Biochemist: What is the target, and where is the site?

Structural biologist: It is ribosome-binding factor A from Chloroflexota. The site spans a helix with acidic and aromatic side chains, a neighboring strand and loops, and a hydrophobic helix near the C-terminus. All structures and outcomes here are computed, so every binding effect is a prediction rather than a measurement.

Biochemist: The target sequence is: MDDRRIKKINDLLQEELGWLITTELKDPRLSLLLTVTKVISNKDLKSAKIMVSVMGSPEEQQNAIKALNDASGYIHNELKSKIRLRYLPYLKFLLDDSIDNLINLPNTAD

Our two-helix minibinder starts as: SSRAERILRELEEIKEKNASLRERLKKVKEKMEKGEDPEENKKKMEELRKEKREIHKEFIKLIAQ

Structure prediction before any mutation:
């Protein structure tokens, strides 16, 4: 599969996951500001890493990531019903700490 | 620093927009579940989705600086 097609799939997943998390997941650990910042699919499209930024304490961030991974099977099934992909990768959610790096960099003048 | 303070202020603004969006989504979804005004509420859902896209763009632009 070429890079251009993988990028289109990643963009589609980013959009649909962002909306699904906002509208369909009721877990209170997911009530914080959550943003899917990047989707990285394997070349074979069997799995994808979903980078998620969470505005909260380190504990709240970890709880949110755990909630997403606990729900990953449900999320996968909901995505299958909403988008037409021949292969839909299984999802692993990982914390994106770019906000923390941006505002909490030690000894860095900006 | 003044840059970090600006970023935090903009993040708080985005957080407030997202919270307001989530409350309006909850109300529209409740009406749709009751079967109220199905065409109007479908249009409201589409508008809220467009608003979410704009919030997402604001966030991505902020963290990319």
């Amino acid at each position: 599969m070429d890079d251009r097609r993988i990028k289109k799939i990643n963009d589609l997943l980013q959009e649909e996951l962002g909306w699904l998390i906002t509208t369909e997941l009721k877990d209170p650990r997911l009530s914080l500001l959550l943003t899917v910042t990047k989707v990285i699919s394997n070349k074979d499209l069997k799995s994808a890493k979903i980078m998620v930024s969470v505005m909260g304490s380190p504990e709240e961030q970890q709880n949110a990531i755990k909630a997403l991974n606990d729900a990953s099977g449900y999320i996968h099934n909901e995505l299958k019903s909403k988008i037409r992909l021949r292969y839909l990768p299984y999802l692993k959610f990982l914390l994106d700490d770019s906000i923390d790096n941006l505002i909490n960099l030690p000894n860095t003048a900006d | 620093s003044s840059r970090a303070e600006r970023i935090l202020r903009e993040l708080e603004e985005i957080k407030e927009k997202n919270a307001s969006l989530r409350e309006r989504l909850k109300k529209v979804k409740e009406k749709m579940e009751k079967g109220e005004d199905p065409e109007e509420n479908k249009k409201k859902m589409e508008e809220l989705r467009k608003e979410k896209r704009e919030i997402h763009k604001e966030f991505i632009k902020l963290i990319a600086q």

Is the binder mutant Leu48→Phe + His56→Gln predicted to strengthen or weaken binding?

Structural biologist: Predicted to strengthen it. Both second-helix positions previously only grazed the target. Now Phe48 rests against target Trp19, while Gln56 and binder Ile60 meet target Thr35. Closer packing may explain the gain, though neither change can be credited alone. This becomes the parent sequence, on which the next mutant is built.

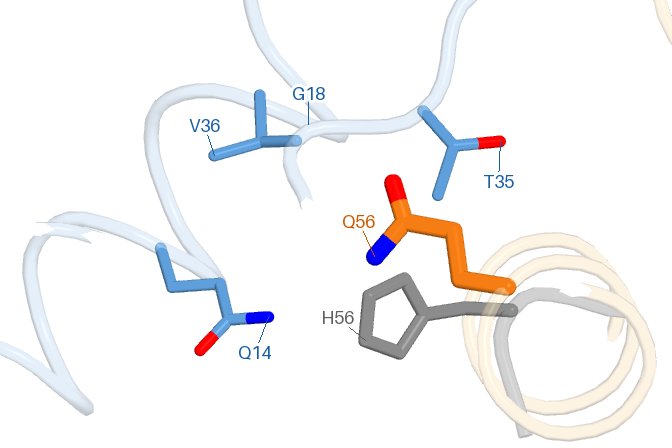
His56→Gln near target Gln14, Thr35 and Val36, with the old side chain gray, the new one orange and target residues blue. The close-ups each come from a single predicted structure, whose polar contacts are dashed; some don't hold up in repeat predictions, and the text doesn't count them.

Biochemist: Could Arg3→Leu + Ile63→Met weaken the interaction?

Structural biologist: Unlikely; it should stay similar. Arg3 only brushes the target, and Leu3 finds no lasting contact. Met63 keeps the packing on target Ile99 and adds Thr37, without evident benefit. The parent sequence stays.

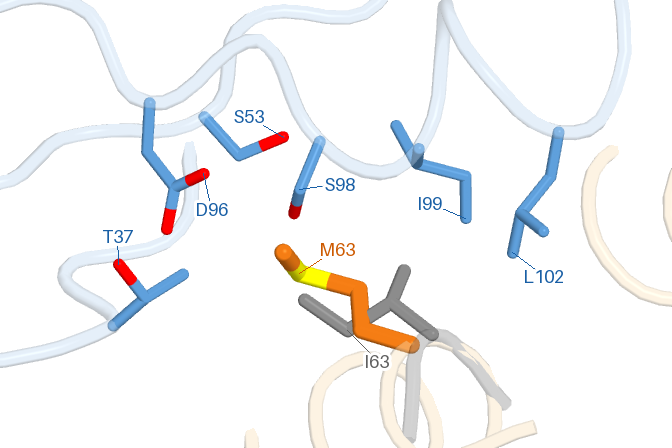
Ile63→Met near target Thr37 and Ile99.

Biochemist: Gain, loss or no change from Ile7→Leu?

Structural biologist: A large predicted loss. Ile7, in the first helix, sits against target Leu102, whereas leucine meets Leu105 instead. The two are equal in size, so shape probably matters here.

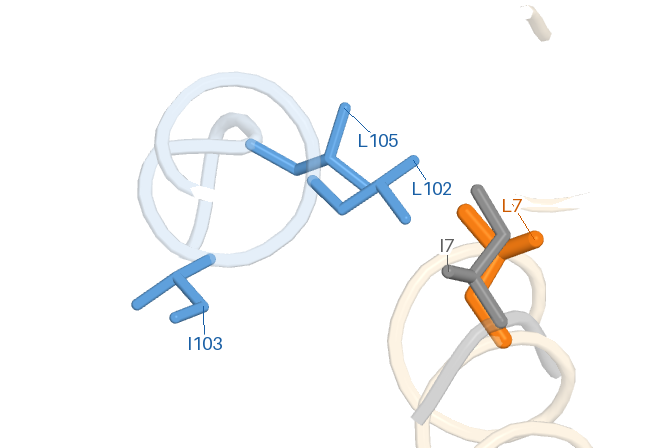
Ile7→Leu near target Leu102, Ile103 and Leu105.

Biochemist: True or false: Leu11→Val + Ile14→Trp would cost some binding.

Structural biologist: False; predicted binding is retained. Val11 keeps target Ile99 but loses Met55, which Trp14 picks up alongside Leu33. The larger side chain may cover for the smaller, but there is no net advantage to carry forward.

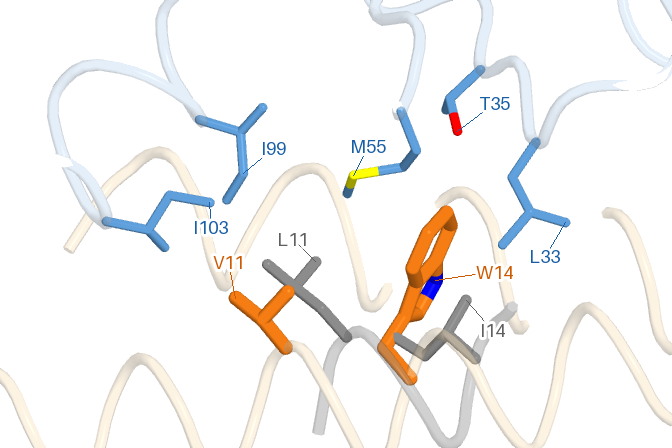
Leu11→Val + Ile14→Trp near target Leu33, Met55 and Ile99.

Biochemist: Rate Arg49→Met as positive, negative or null for affinity.

Structural biologist: Strongly negative, most likely. Arg49 forms salt bridges with target Glu15 and Glu16 and lies against Trp19. The mutant cannot be placed reliably on the target, plausibly because methionine gives up the charge pairing and nothing compensates.

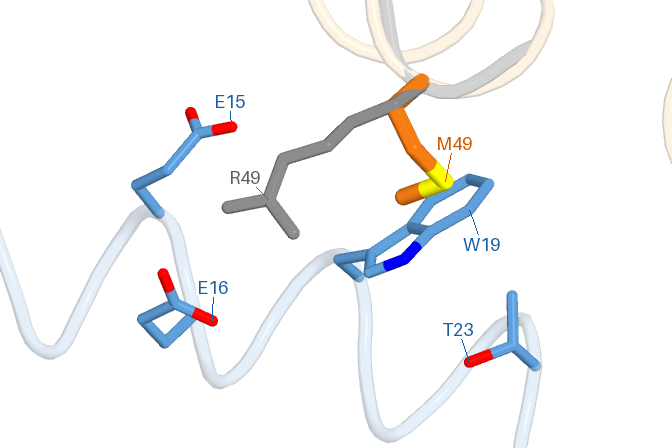
Arg49→Met, overlaid on the parent sequence's pose, near target Glu15, Glu16 and Trp19.

Biochemist: With Ile63→Val, is binding tightened or loosened?

Structural biologist: Loosened, by the look of the model. Both side chains touch target Ile99, so the contacts offer no clear explanation. The smaller valine may simply bury less surface.

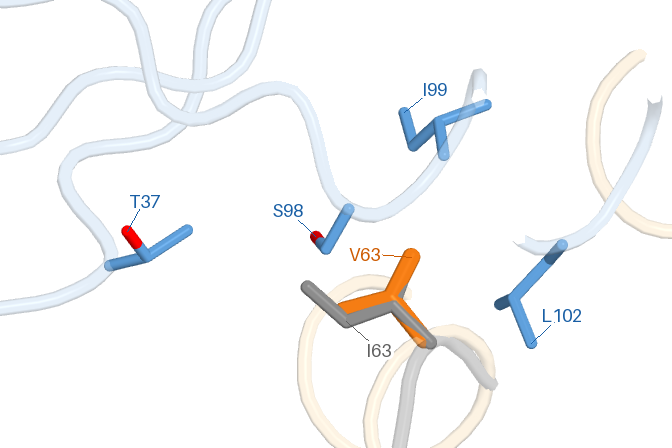
Ile63→Val near target Thr37, Ile99 and Leu102.

Biochemist: Is Arg49→Leu + Lys52→Tyr predicted to strengthen or weaken binding?

Structural biologist: Neither; predicted binding stays about the same. Leu49 keeps target Trp19 but forfeits the salt bridges. Tyr52 lies against target Trp19 and Thr22, as lysine did, adds Gly18, and hydrogen-bonds to the backbone of Gly18 and Trp19. This, with a new salt bridge from binder Glu33 to target Lys26, may offset the loss. Neither change is kept.

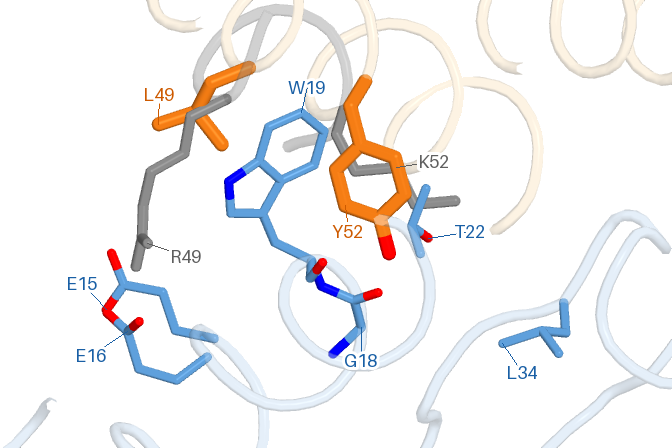
Arg49→Leu + Lys52→Tyr near target Glu15, Glu16, Gly18, Trp19 and Thr22.

Biochemist: Could Gln65→Trp weaken the interaction?

Structural biologist: Yes, it likely weakens it. The terminal glutamine just grazes target Leu102, and tryptophan finds no stable partner. Binder Phe48 also slips off target Trp19, though the contacts don't show why.

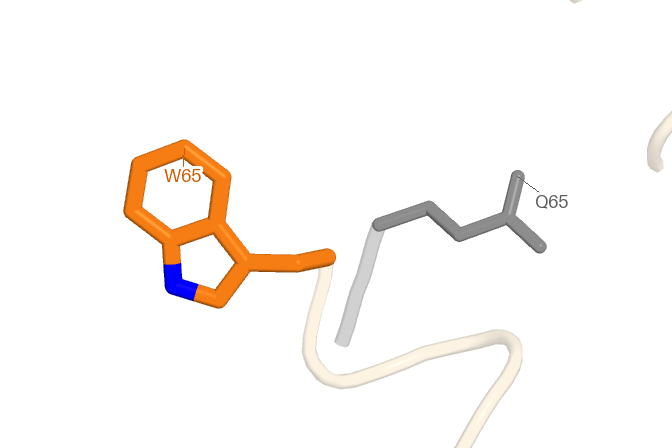
Gln65→Trp, with no target residue close enough to draw.

Biochemist: Gain, loss or no change from Ile14→Met?

Structural biologist: No change is predicted. Methionine makes less contact with target Leu33 than isoleucine does, while binder Lys52 gains a hydrogen bond to the backbone of target Leu34. Position 14 seems tolerant, and the parent sequence stands.

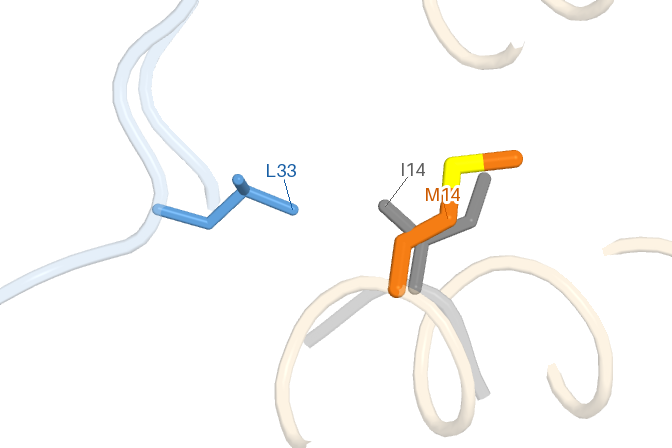
Ile14→Met near target Leu33.

Biochemist: True or false: Ile7→Val would cost some binding.

Structural biologist: True, the prediction is weaker binding. Valine still meets target Leu102, and the cost is milder than with leucine. This suggests the spot favors both isoleucine's branching near the backbone and its extra carbon.

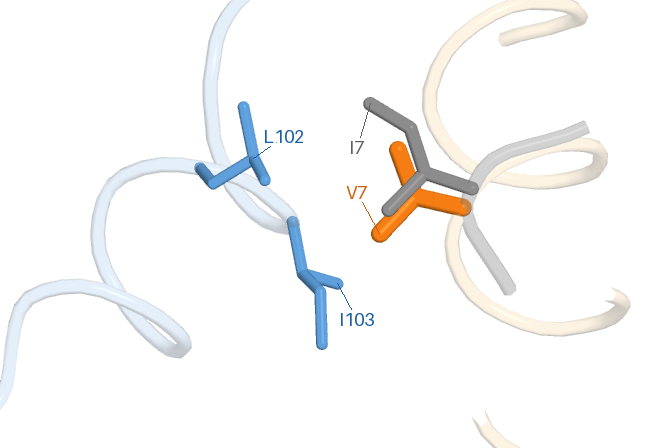
Ile7→Val near target Leu102 and Ile103.

Biochemist: Rate Lys15→Tyr as positive, negative or null for affinity.

Structural biologist: Negative, most likely. Lys15 lies against target Met55. Tyrosine moves to target Leu33, and binder Ile14 loses its contact there, so the ring may displace useful packing.

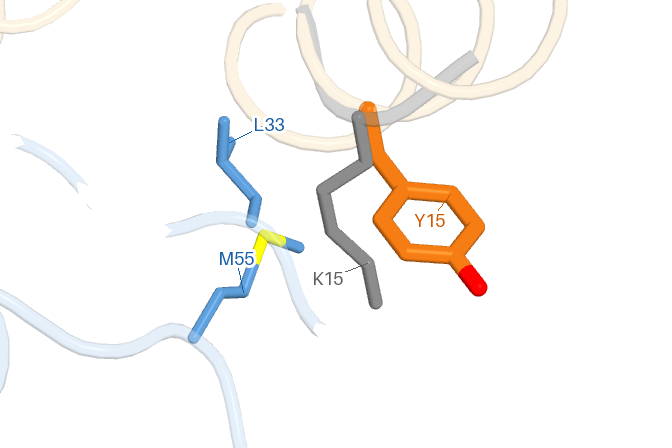
Lys15→Tyr near target Leu33 and Met55.

Biochemist: With Lys29→Val, is binding tightened or loosened?

Structural biologist: Greatly loosened, going by the prediction. Lys29 forms a salt bridge with target Glu24 and a hydrogen bond to the backbone of Thr23. Short, nonpolar valine can do neither, which may be why no convincing binding arrangement emerges.

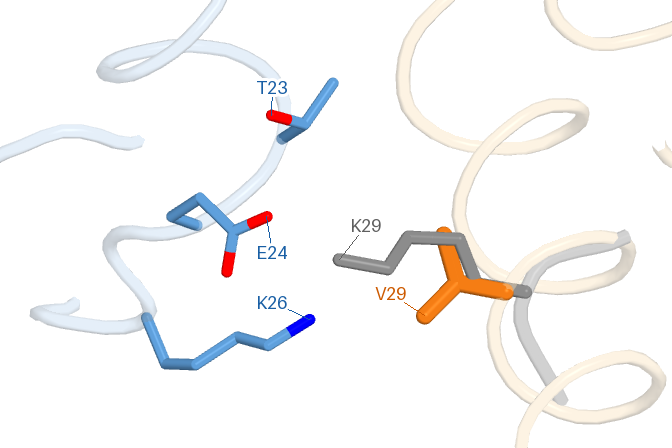
Lys29→Val near target Thr23, Glu24 and Lys26.

Biochemist: Is Arg49→Glu predicted to strengthen or weaken binding?

Structural biologist: Predicted to weaken it sharply, leaving the binder's placement uncertain. Glutamate removes the salt bridges to target Glu15 and Glu16 and presumably repels both. Methionine also fares badly, so repulsion need not be the whole reason.

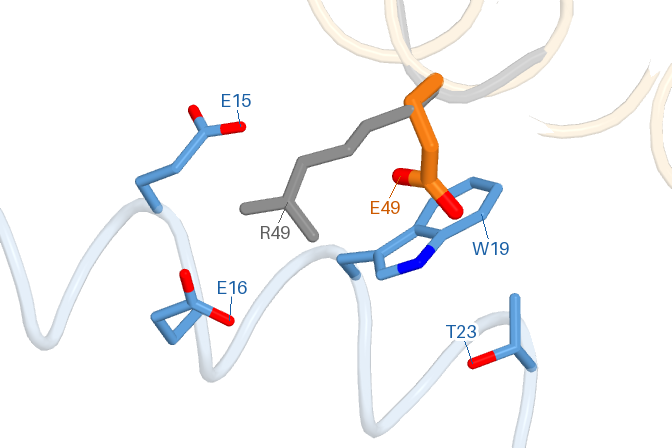
Arg49→Glu, overlaid on the parent sequence's pose, near target Glu15, Glu16 and Trp19.

Biochemist: Could Ile60→Gln weaken the interaction?

Structural biologist: Yes, it likely weakens it a great deal. Ile60 rests on Thr35 in the target's strand. Glutamine instead hydrogen-bonds to the backbone of target Val36, and binder Gln56 adds bonds to target Leu34 and Thr35. Polar groups must shed water to pair up, so these bonds may not repay the lost packing.

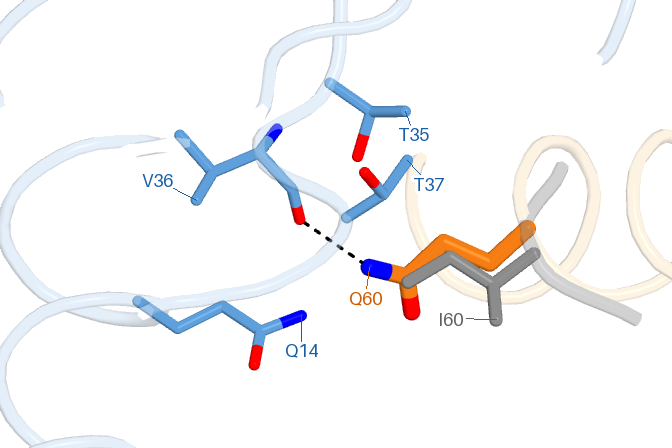
Ile60→Gln near target Thr35, Val36 and Thr37.

Biochemist: Gain, loss or no change from Leu11→Phe + Ile60→Val?

Structural biologist: A large predicted loss, with no dependable model of the complex. In the parent sequence, Leu11 sits against target Met55 and Ile99, and Ile60 against Thr35. Phenylalanine may crowd its spot, or valine may fall short; this mutant cannot separate them.

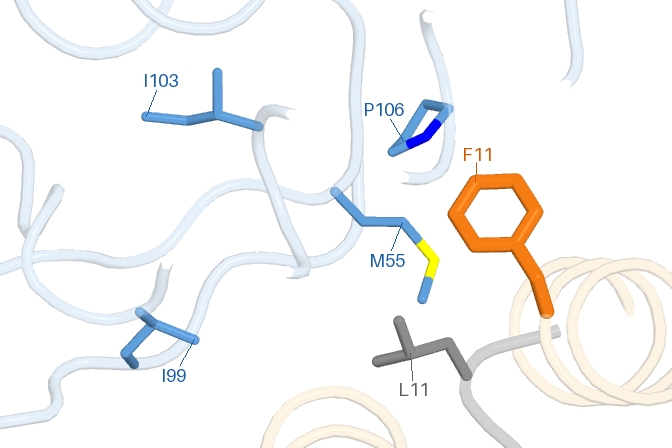
Leu11→Phe near target Met55, Ile99 and Ile103.

Biochemist: True or false: Ala4→Lys would cost some binding.

Structural biologist: False; it is predicted to gain binding. Alanine scarcely reaches target Ile103, whereas lysine lies along it and hydrogen-bonds to its backbone. Binder Leu11 also gains Ile103, although Lys15 loses target Met55. The longer reach probably helps, and Lys4 joins the parent sequence.

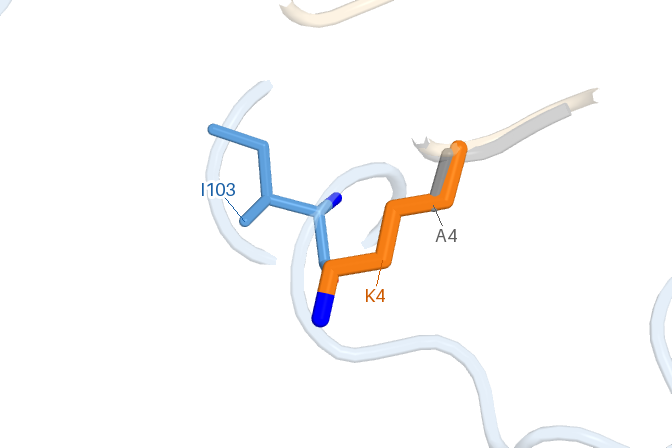
Ala4→Lys near target Ile103.

Biochemist: Rate Lys52→Trp as positive, negative or null for affinity.

Structural biologist: Positive, most likely. Lysine touches target Trp19 and Thr22. Tryptophan keeps both, extends over Glu15 and Gly18, and hydrogen-bonds to Thr22. Glycine has no side chain, which plausibly leaves room for a broad ring. Binder Gln56 also gains a hydrogen bond to target Thr35, while Phe48 eases off target Trp19. Trp52 enters the parent sequence.

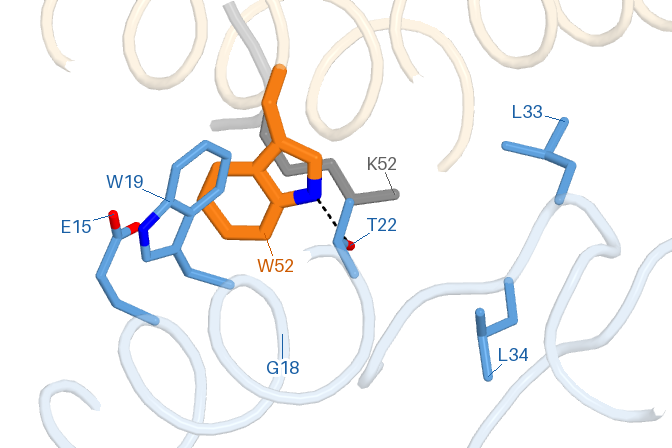
Lys52→Trp near target Glu15, Gly18, Trp19 and Thr22.

Biochemist: With Trp52→Lys + Gln56→His, is binding tightened or loosened?

Structural biologist: Much loosened, the model suggests. Lys52 gives up the packing on target Glu15 and Gly18. His56 trades target Thr35 for Gln14, and binder Ile60 shifts from Thr35 to Thr37. Undoing Trp52 should already cost something, and the size of the drop hints that Gln56 matters too.

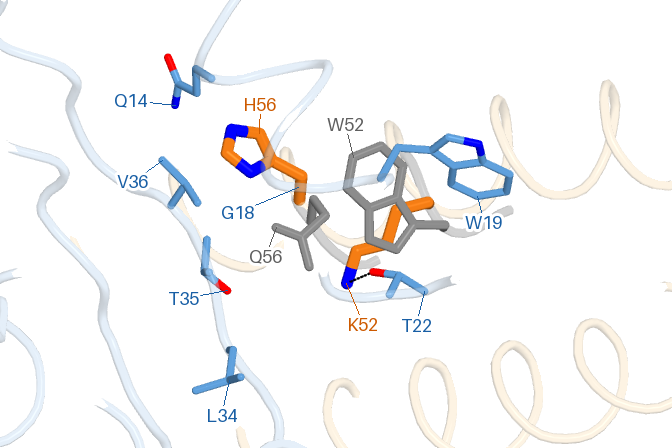
Trp52→Lys + Gln56→His near target Gln14, Gly18, Trp19, Thr22 and Thr35.

Biochemist: Is Arg3→Lys + Phe48→Leu predicted to strengthen or weaken binding?

Structural biologist: Neither; predicted binding is about level. Arg3 now forms a salt bridge with target Asp110, and Lys3 stays in touch through a backbone hydrogen bond. Either residue at 48 only skims target Trp19, so that ring seems dispensable here. The parent sequence is unchanged.

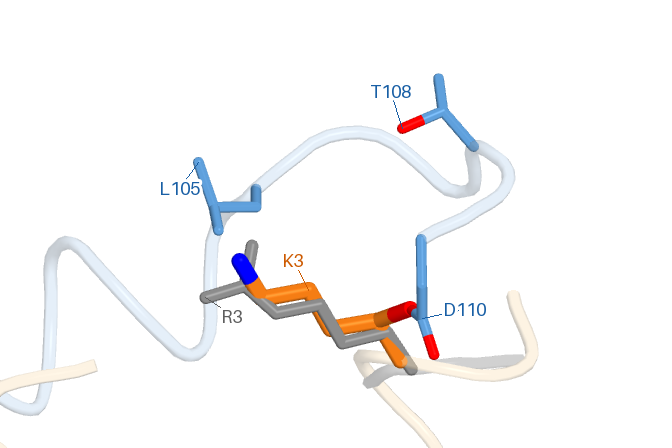
Arg3→Lys near target Leu105, Thr108 and Asp110.

Biochemist: Which design comes out best overall?

Structural biologist: The one carrying Ala4→Lys + Leu48→Phe + Lys52→Trp + His56→Gln. It has a confidently modeled interface and is predicted to bind far better than the start. Its sequence is: SSRKERILRELEEIKEKNASLRERLKKVKEKMEKGEDPEENKKKMEEFRKEWREIQKEFIKLIAQ

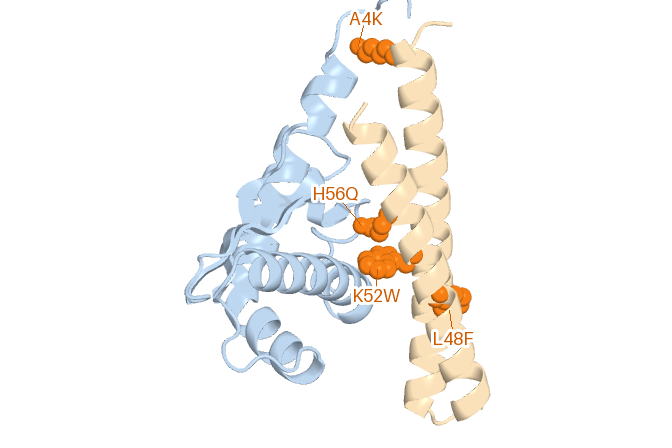
The final complex, with the target pale blue, the binder pale orange and side chains that differ from the start as orange spheres.

Biochemist: So what does this target want from a binder?

Structural biologist: At the acidic helix, the predictions favor positive side chains: Arg49 for target Glu15 and Glu16, and Lys29 for Glu24. Between them they favor a broad aromatic, Trp52, over target Gly18, Trp19 and Thr22. On the strand, Gln56 and hydrophobic Ile60 suit target Thr35.

Around target Met55, Ile99, Leu102 and Ile103, they favor closely fitted aliphatic residues, namely Ile7, Leu11 and Ile63, with Lys4 reaching the target backbone. Binder positions 3, 14 and 48 look more forgiving.

They argue against removing the charge at 29 or 49 without compensation, reshaping Ile7, shortening Ile63, exchanging the packing of Ile60 for hydrogen bonds, or adding rings at 15 or 65.